# Fitting a minibinder to the loops of a fimbrial protein

This site on a fimbrial protein from Enterobacteriaceae poses a problem of mixed chemistry. It consists mostly of loops, where aliphatic and aromatic side chains lie among amides, carboxylates and backbone groups. A binder has to cover the nonpolar surfaces while satisfying the polar groups it takes away from water.

Target sequence: MKNKLQCMVLFAMIYISTSAWSTDNLRFKGNLIIPNCTINNNSVIETDFGDVEIQTIANVNTGYHWRAINIPVNCPYNIGTPKVKITGKKGTAMNSIQTDKYSQEKLVIYLNQSNASGIQGNNITVGQSVSLGAGAVSNNKSNVYLTAGIAREGNMSLLKPGPFSAVATMELRYE

Starting minibinder, 69 residues: DEEEEIKERMKELANMRKNIEKPRKNRADVKAKAGKLSKKAQAYLAKEDKADDASEKILDEEEKKLKAQ

Structure prediction before any mutation:
Amino acid sequence: MKNKLQCMVLFAMIYISTSAWSTDNLRFKGNLIIPNCTINNNSVIETDFGDVEIQTIANVNTGYHWRAINIPVNCPYNIGTPKVKITGKKGTAMNSIQTDKYSQEKLVIYLNQSNASGIQGNNITVGQSVSLGAGAVSNNKSNVYLTAGIAREGNMSLLKPGPFSAVATMELRYE
Amino acid sequence: DEEEEIKERMKELANMRKNIEKPRKNRADVKAKAGKLSKKAQAYLAKEDKADDASEKILDEEEKKLKAQ
């Protein structure tokens, strides 16, 4: 017959080993977010290519008449990597936006990163969030630099005289 | 470390030179394919070539500074 002291010690060890309690009766929750930057004070940015002579779009799938674009931005949060996403009707090239002449004439706009000097950088894949290189954002983080070019995806003989346009949505956020 | 920063910057400069040269080559094809160019087309080519020359000068100056470090 085991003595009462051995039974009490075993019983106490069992109680100690099963004692894992949470008494939390206050709960706090929330959701941290990083806001998008404001692009050009919420105003449209226009790039006017002016008069483009059709024969100067010499090669298919090749960008011409490149324009440097300086985009004022206001980023409430600017720590980490600036990511840009450009959304629009995509042509065949990964960095292309369809113009309103696309279905008949295969005219597109190419989009690339740039820098403060207007030197062309990497392609911007349409529909994807892509990192901006260090030179594509100004030192004070208040400007983003892009370039846009004109290209044809079909024969030059498809092109007709007349106005063209294209649209896209730009989003910018630090991550 | 400073040596690795200079090496990375030199690599960036080399990439920027490629990005100038590709559009320049594509513009050279305009003259070859378009035949006799209009005055507007000639002005377009000259303006873009002048901008590329200015960009190359900027890169040359920065490279000189990096090599002096």

The binder meets the site with two helices and the loop between them. All structures and outcomes here come from a structural model, so they are plausible predictions that have not been checked by measurement. Each mutant is made from the parent sequence, meaning the best binder so far, and is compared with it.

## A41L

Binder A41, in helix 2, grazes target E53, Q55 and T56. With leucine here, the mutant is predicted to underperform the parent sequence by a wide margin.

No reliable binding arrangement emerges, and alanine stays. Its light contact may reflect a narrow gap with too little room for a branched side chain.

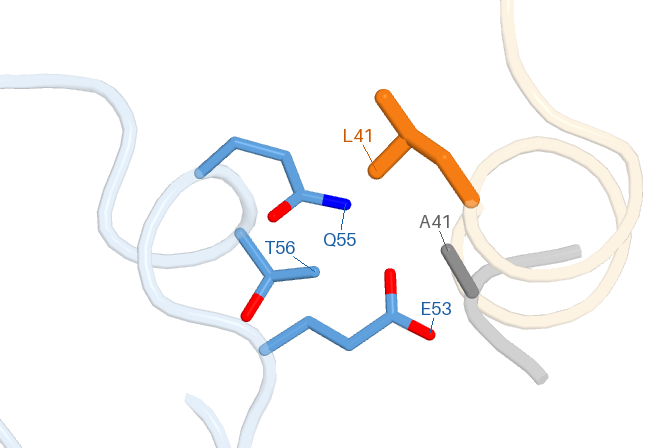
Binder A41L beside target E53, Q55 and T56, with the old side chain gray, the new one orange and target residues blue. Dashes in these pictures mark polar contacts in a single prediction; the description keeps to bonds found in a majority of the models.

## D29W/K33F/A34E

In helix 1, binder D29 and K33 hydrogen-bond to target N59. K33 also rests against target A58 and N59, and A34 against target Q55. Applied to the parent sequence, these mutations strongly disfavor predicted binding.

The mutant cannot be placed with confidence and is dropped. Replacing the polar partners of target N59 with bulky rings is a plausible cause, though the added glutamate could also contribute.

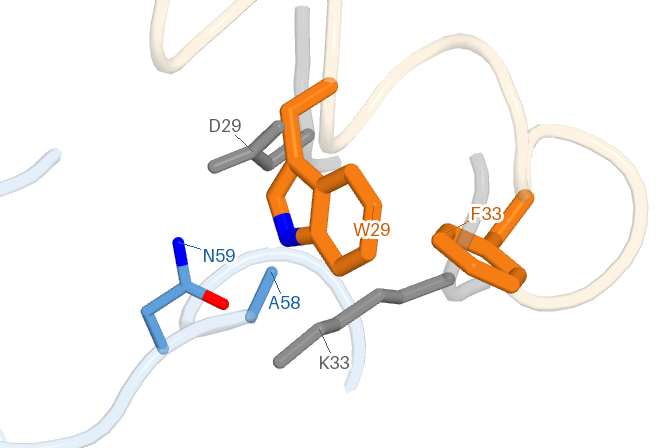
K33F and D29W, laid onto the parent's pose, with target A58 and N59.

## N19L/I20M/S38N

In helix 1, binder N19 lies against target Q120 and hydrogen-bonds to its backbone, while I20 contacts target I119. S38, in the binder's loop, hydrogen-bonds to target E53. The mutant's predicted affinity trails far behind that of the parent sequence.

Its position on the target is uncertain, and it is set aside. Leucine cannot make the side-chain hydrogen bond of N19, but that cost cannot be separated from the other changes.

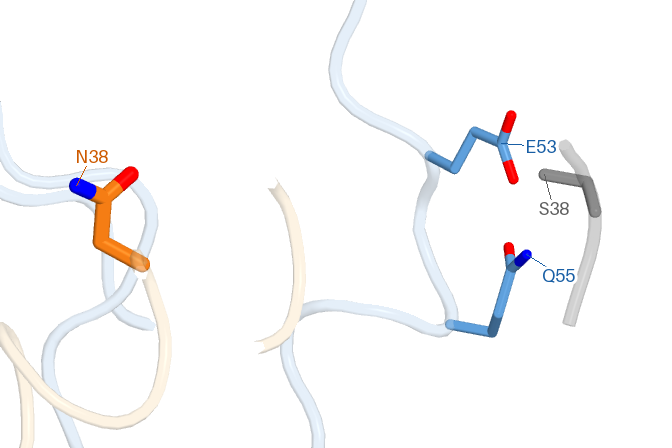
S38N, laid onto the parent's pose, with target E53 and Q55.

## D29T/K33Y/Y44F

Binder D29 and K33 hydrogen-bond to target N59. Y44, in helix 2, contacts target T56 and H65 and hydrogen-bonds to the H65 backbone. Given these mutations, the binder is expected to bind much worse.

No dependable complex results, and the parent stands. Removing the tyrosine hydroxyl while altering the partners of target N59 may disturb too much polar pairing at once.

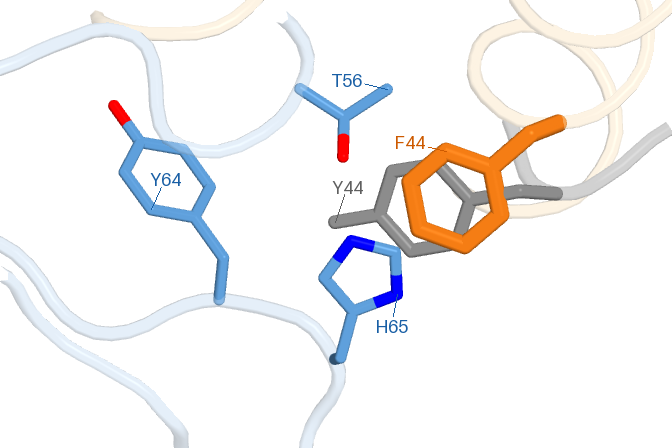
Y44F with target T56, Y64 and H65.

## S55R

Binder S55, in helix 2, sits against target I119. Arginine here greatly stabilizes the modelled complex, and S55R is carried forward.

R55 lies against target G118 and I119 and hydrogen-bonds to the backbone of target S117, while binder Y44 loses contact with target T56. The gain probably comes from reach: arginine's methylene groups can cover nonpolar surface while its guanidinium donates to a backbone carbonyl.

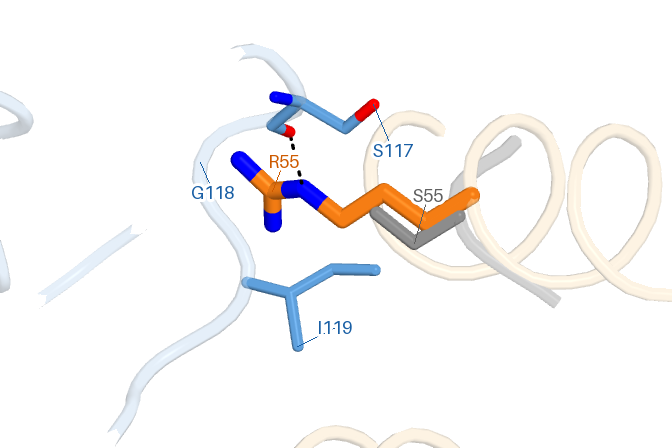
S55R with target S117, G118 and I119.

## N15Q

Binder N15, in helix 1, has no persistent contact with the target. In the prediction, the glutamine mutant roughly matches the parent sequence.

Q15 finds no steady partner either, so lengthening the amide side chain appears to change little. N15 is retained.

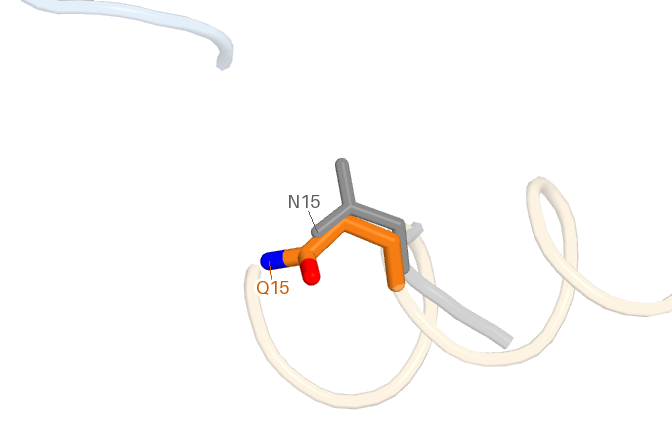
N15Q, with no target residue close enough to be drawn.

## V30A

Binder V30, in helix 1, nestles against target T56, A58 and Y64. Trimming it to alanine disfavors predicted binding.

A30 reaches only target Y64. Binder D29 loses its hydrogen bond to target N59, although K33 gains contact with target A58. Valine's methyl branches probably fill space that alanine leaves empty, and valine is kept.

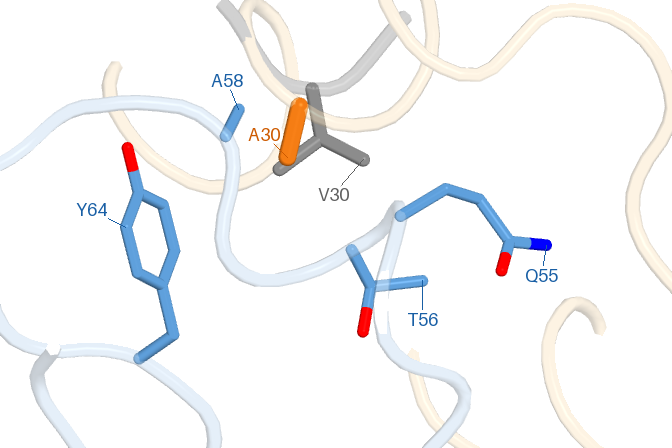
V30A with target Q55, T56, A58 and Y64.

## L37H/A41K/R55F

Binder L37, in the loop, has no steady partner, and A41 brushes target E53 and T56. R55 hydrogen-bonds to the target's S117 backbone and covers its G118 and I119. The mutant's computed affinity falls far below that of the parent sequence.

It has no trustworthy placement and is discarded. Lysine may crowd position 41, as leucine seems to, and phenylalanine cannot supply arginine's hydrogen bond.

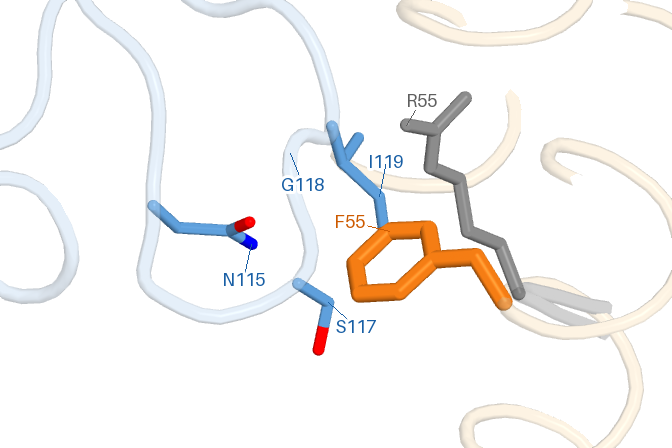
R55F, laid onto the parent's pose, with target N115, S117, G118 and I119.

## D29M/L37F/L59V

Binder D29 hydrogen-bonds to target N59, L37 makes no lasting contact, and L59 in helix 2 leans on target I119. With these mutations, the binder is predicted to bind far worse.

M29 only skims target A58 and N59, F37 finds no partner, and V59 scarcely reaches target I119. The lost hydrogen bond and the thinner nonpolar cover could both matter. None of the mutations is kept.

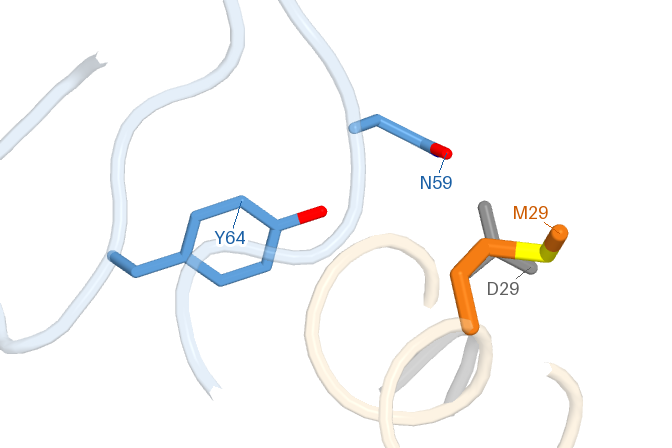
D29M with target N59 and Y64.

## P23R/A34G/R55D

In helix 1, binder P23 grazes target Q120 and A34 contacts target Q55. In helix 2, R55 engages target S117 through I119. Together, the mutations leave the predicted stability of the complex about unchanged, and the parent stands.

R23 now rests on target W66, while G34 hardly meets target Q55. D55 keeps contact with target I119 but lacks the backbone hydrogen bond. Elsewhere, binder E12 contacts target G133 and hydrogen-bonds to the target's G135 backbone, and binder N15 hydrogen-bonds to target N122. These gains may offset the loss of R55.

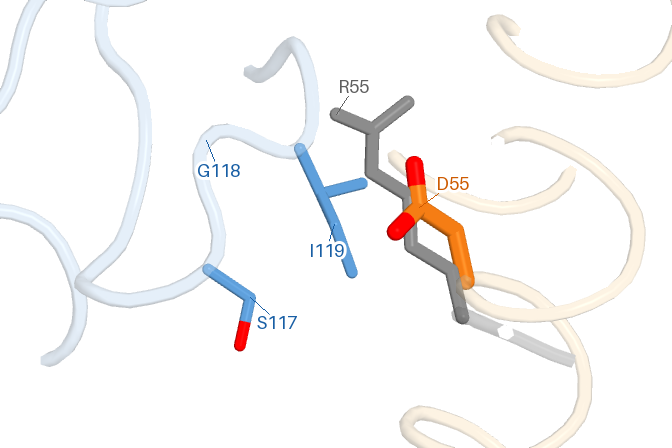
R55D with target S117, G118 and I119.

## P23Q/N26A/Y44E

Binder P23 lightly touches target Q120. N26, also in helix 1, contacts target T62 and Y64, with a hydrogen bond from its own backbone to Y64. Binder Y44 rests on target H65 and hydrogen-bonds to its backbone. This set is predicted to outperform the parent sequence, and all three mutations are carried forward with S55R.

Q23 lies against target W66, A26 against target Y64, and E44 only brushes target H65. Binder N15 gains a hydrogen bond to target N122, and N19 to the backbone of target G121. Binder D29 settles against target N59, while I20 loses its packing with target I119. Removing a helical proline may let helix 1 seat better, but no mutant isolates that effect.

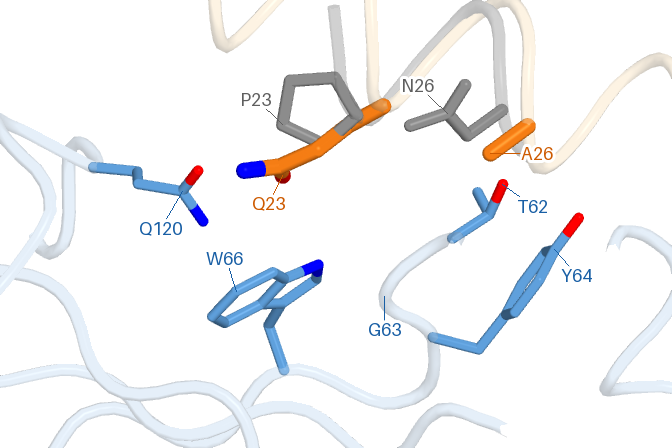
N26A and P23Q with target T62, G63, Y64, W66 and Q120.

## L45F

Binder L45, in helix 2, has no consistent target contact. Applied to the parent sequence, L45F is roughly neutral for predicted binding and is not adopted.

F45 reaches target T56, and binder K40 forms a salt bridge with target D51. The contacts do not explain why these additions bring no benefit.

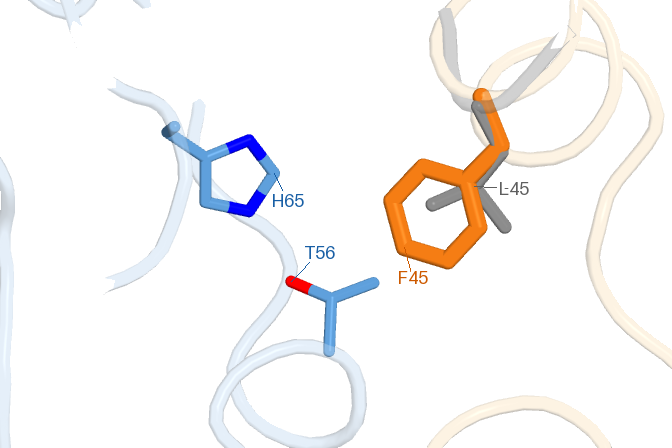
L45F with target T56 and H65.

## A41G

Binder A41 makes glancing contact with target E53 and T56. The predicted affinity conferred by glycine trails that of the parent sequence, so alanine stays.

G41 grazes only target E53, although binder E44 gains a salt bridge with target R67. Alongside the leucine result, this suggests that alanine is small enough to fit while supporting the helix better than glycine.

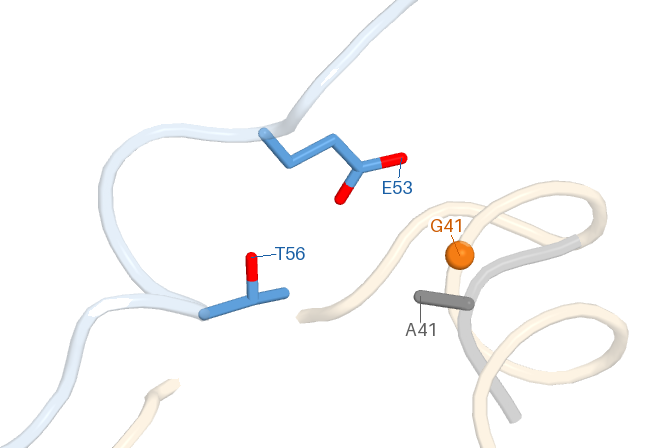
A41G with target E53 and T56.

## L37N

Binder L37 now brushes target T56 from the loop. Given asparagine here, the binder is expected to bind about as well as before.

N37 hydrogen-bonds to target Q55, perhaps merely replacing bonds that both amides would make with water. Leucine remains in the parent.

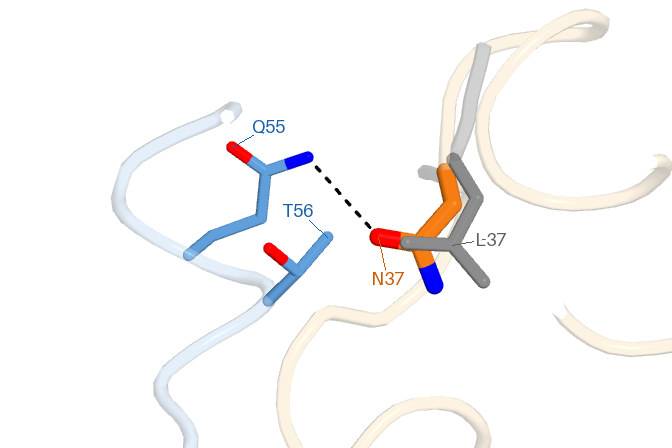
L37N with target Q55 and T56.

## I20M/V30L/S38R

Binder I20 skims target I119, V30 fits against target T56, A58 and Y64, and S38 hydrogen-bonds to target E53. These mutations severely destabilize the modelled complex and are dropped.

No convincing binding arrangement remains. Leucine may overfill the space at position 30, or arginine may be too long to replace serine despite its complementary charge. I20M, never tried alone, may also contribute.

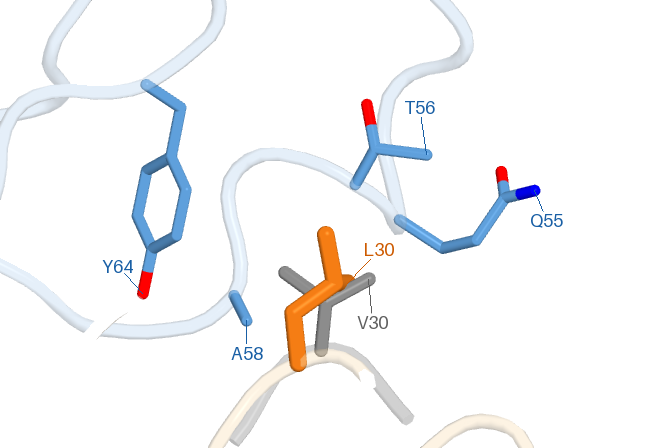
V30L with target Q55, T56, A58 and Y64.

## M16S/D29E/L37I

Binder M16, in helix 1, covers target I119. D29 contacts and hydrogen-bonds to target N59, and L37 grazes target T56. The mutant is predicted to perform far worse than the parent sequence and is not kept.

S16 hardly reaches target I119, E29 retains the hydrogen bond without the packing, and I37 meets target Q55. New hydrogen bonds link the backbones of binder K36 and S38 to target Q55 and E53, respectively, and binder E44 to target H65. Lost packing, possibly around target I119, seems to outweigh them.

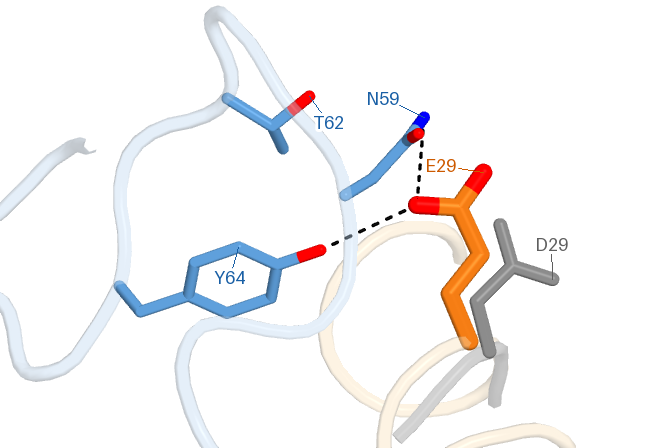
D29E with target N59, T62 and Y64.

## A54K

Binder A54, in helix 2, makes no sustained target contact. Lysine here is essentially neutral for computed binding.

K54 also lacks a partner, and its charge probably stays in solvent. The parent sequence is unchanged.

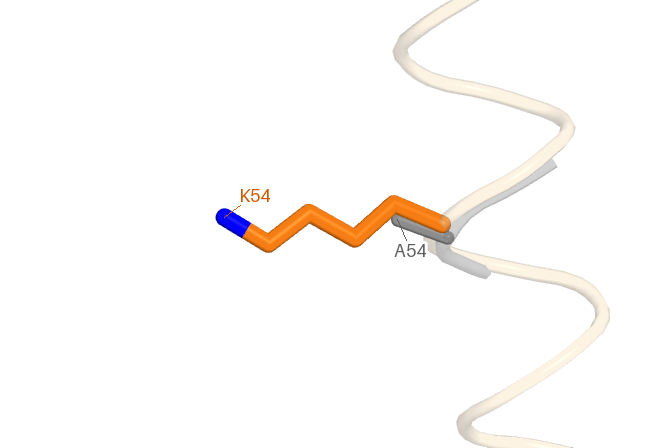
A54K, with no target residue near enough to be drawn.

## M16E/A26G/A54K

Binder M16 rests on target I119 and A26 on target Y64, while A54 has no steady partner. The predicted affinity of this mutant lags far behind that of the parent sequence, which is retained.

E16 still contacts target I119, G26 scarcely touches target Y64, and K54 remains unpaired. Binder D29 and V30 lose packing with target N59 and A58, respectively. Binder K40 gains a salt bridge with target D51, and E44 gains one with target R67 and a hydrogen bond to target H65. Since A54K alone is neutral, the likelier causes are a carboxylate against nonpolar surface and a flexible glycine in the helix.

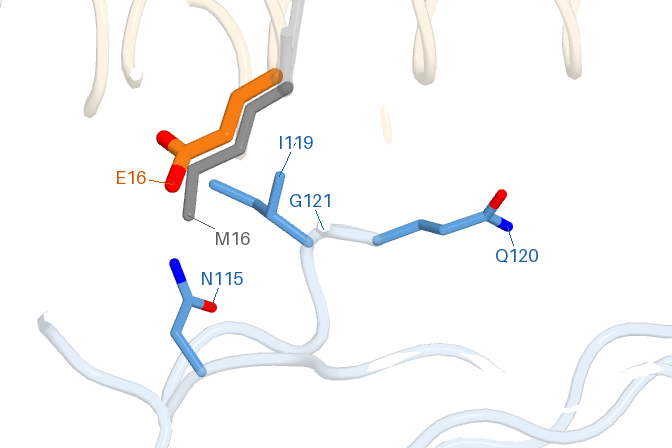
M16E with target N115, I119, Q120 and G121.

## P23Q/N26A/Y44E/S55R

The best design overall carries these four mutations. It is predicted to bind far better than the starting sequence, and its interface is modelled with confidence.

Final sequence: DEEEEIKERMKELANMRKNIEKQRKARADVKAKAGKLSKKAQAELAKEDKADDAREKILDEEEKKLKAQ

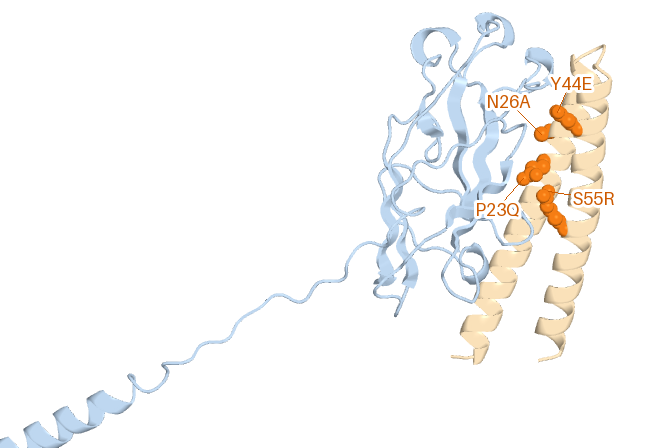
The whole final complex, with the target pale blue, the binder pale orange and side chains that differ from the start as orange spheres.

## What this target wants from a binder

The predictions favor enclosing target I119 with nonpolar side chains, here binder M16, I58 and L59. Arginine at binder position 55 adds cover and a hydrogen bond to the target's S117 backbone, and is the only gain traced to a single mutation.

Along helix 1, the favored design places valine at 30 against target T56, A58 and Y64, alanines at 26 and 34 against target Y64 and Q55, and glutamine at 23 against target W66. The evidence for positions 23, 26 and 34 comes only from combined mutations. Polar side chains complete the interface: binder D29 and K33 pair with target N59, S38 with target E53, N15 with target N122, and N19 with the backbone of target Q120 and G121.

The predictions disfavor shrinking binder V30 and replacing A41 with either leucine or glycine. Combined mutants also caution against polar residues at binder position 16, bulky nonpolar ones at 29, aromatics at 33 and larger side chains at 38. Added hydrogen bonds and salt bridges do not reliably improve predicted binding, especially when close packing is lost in the same mutant.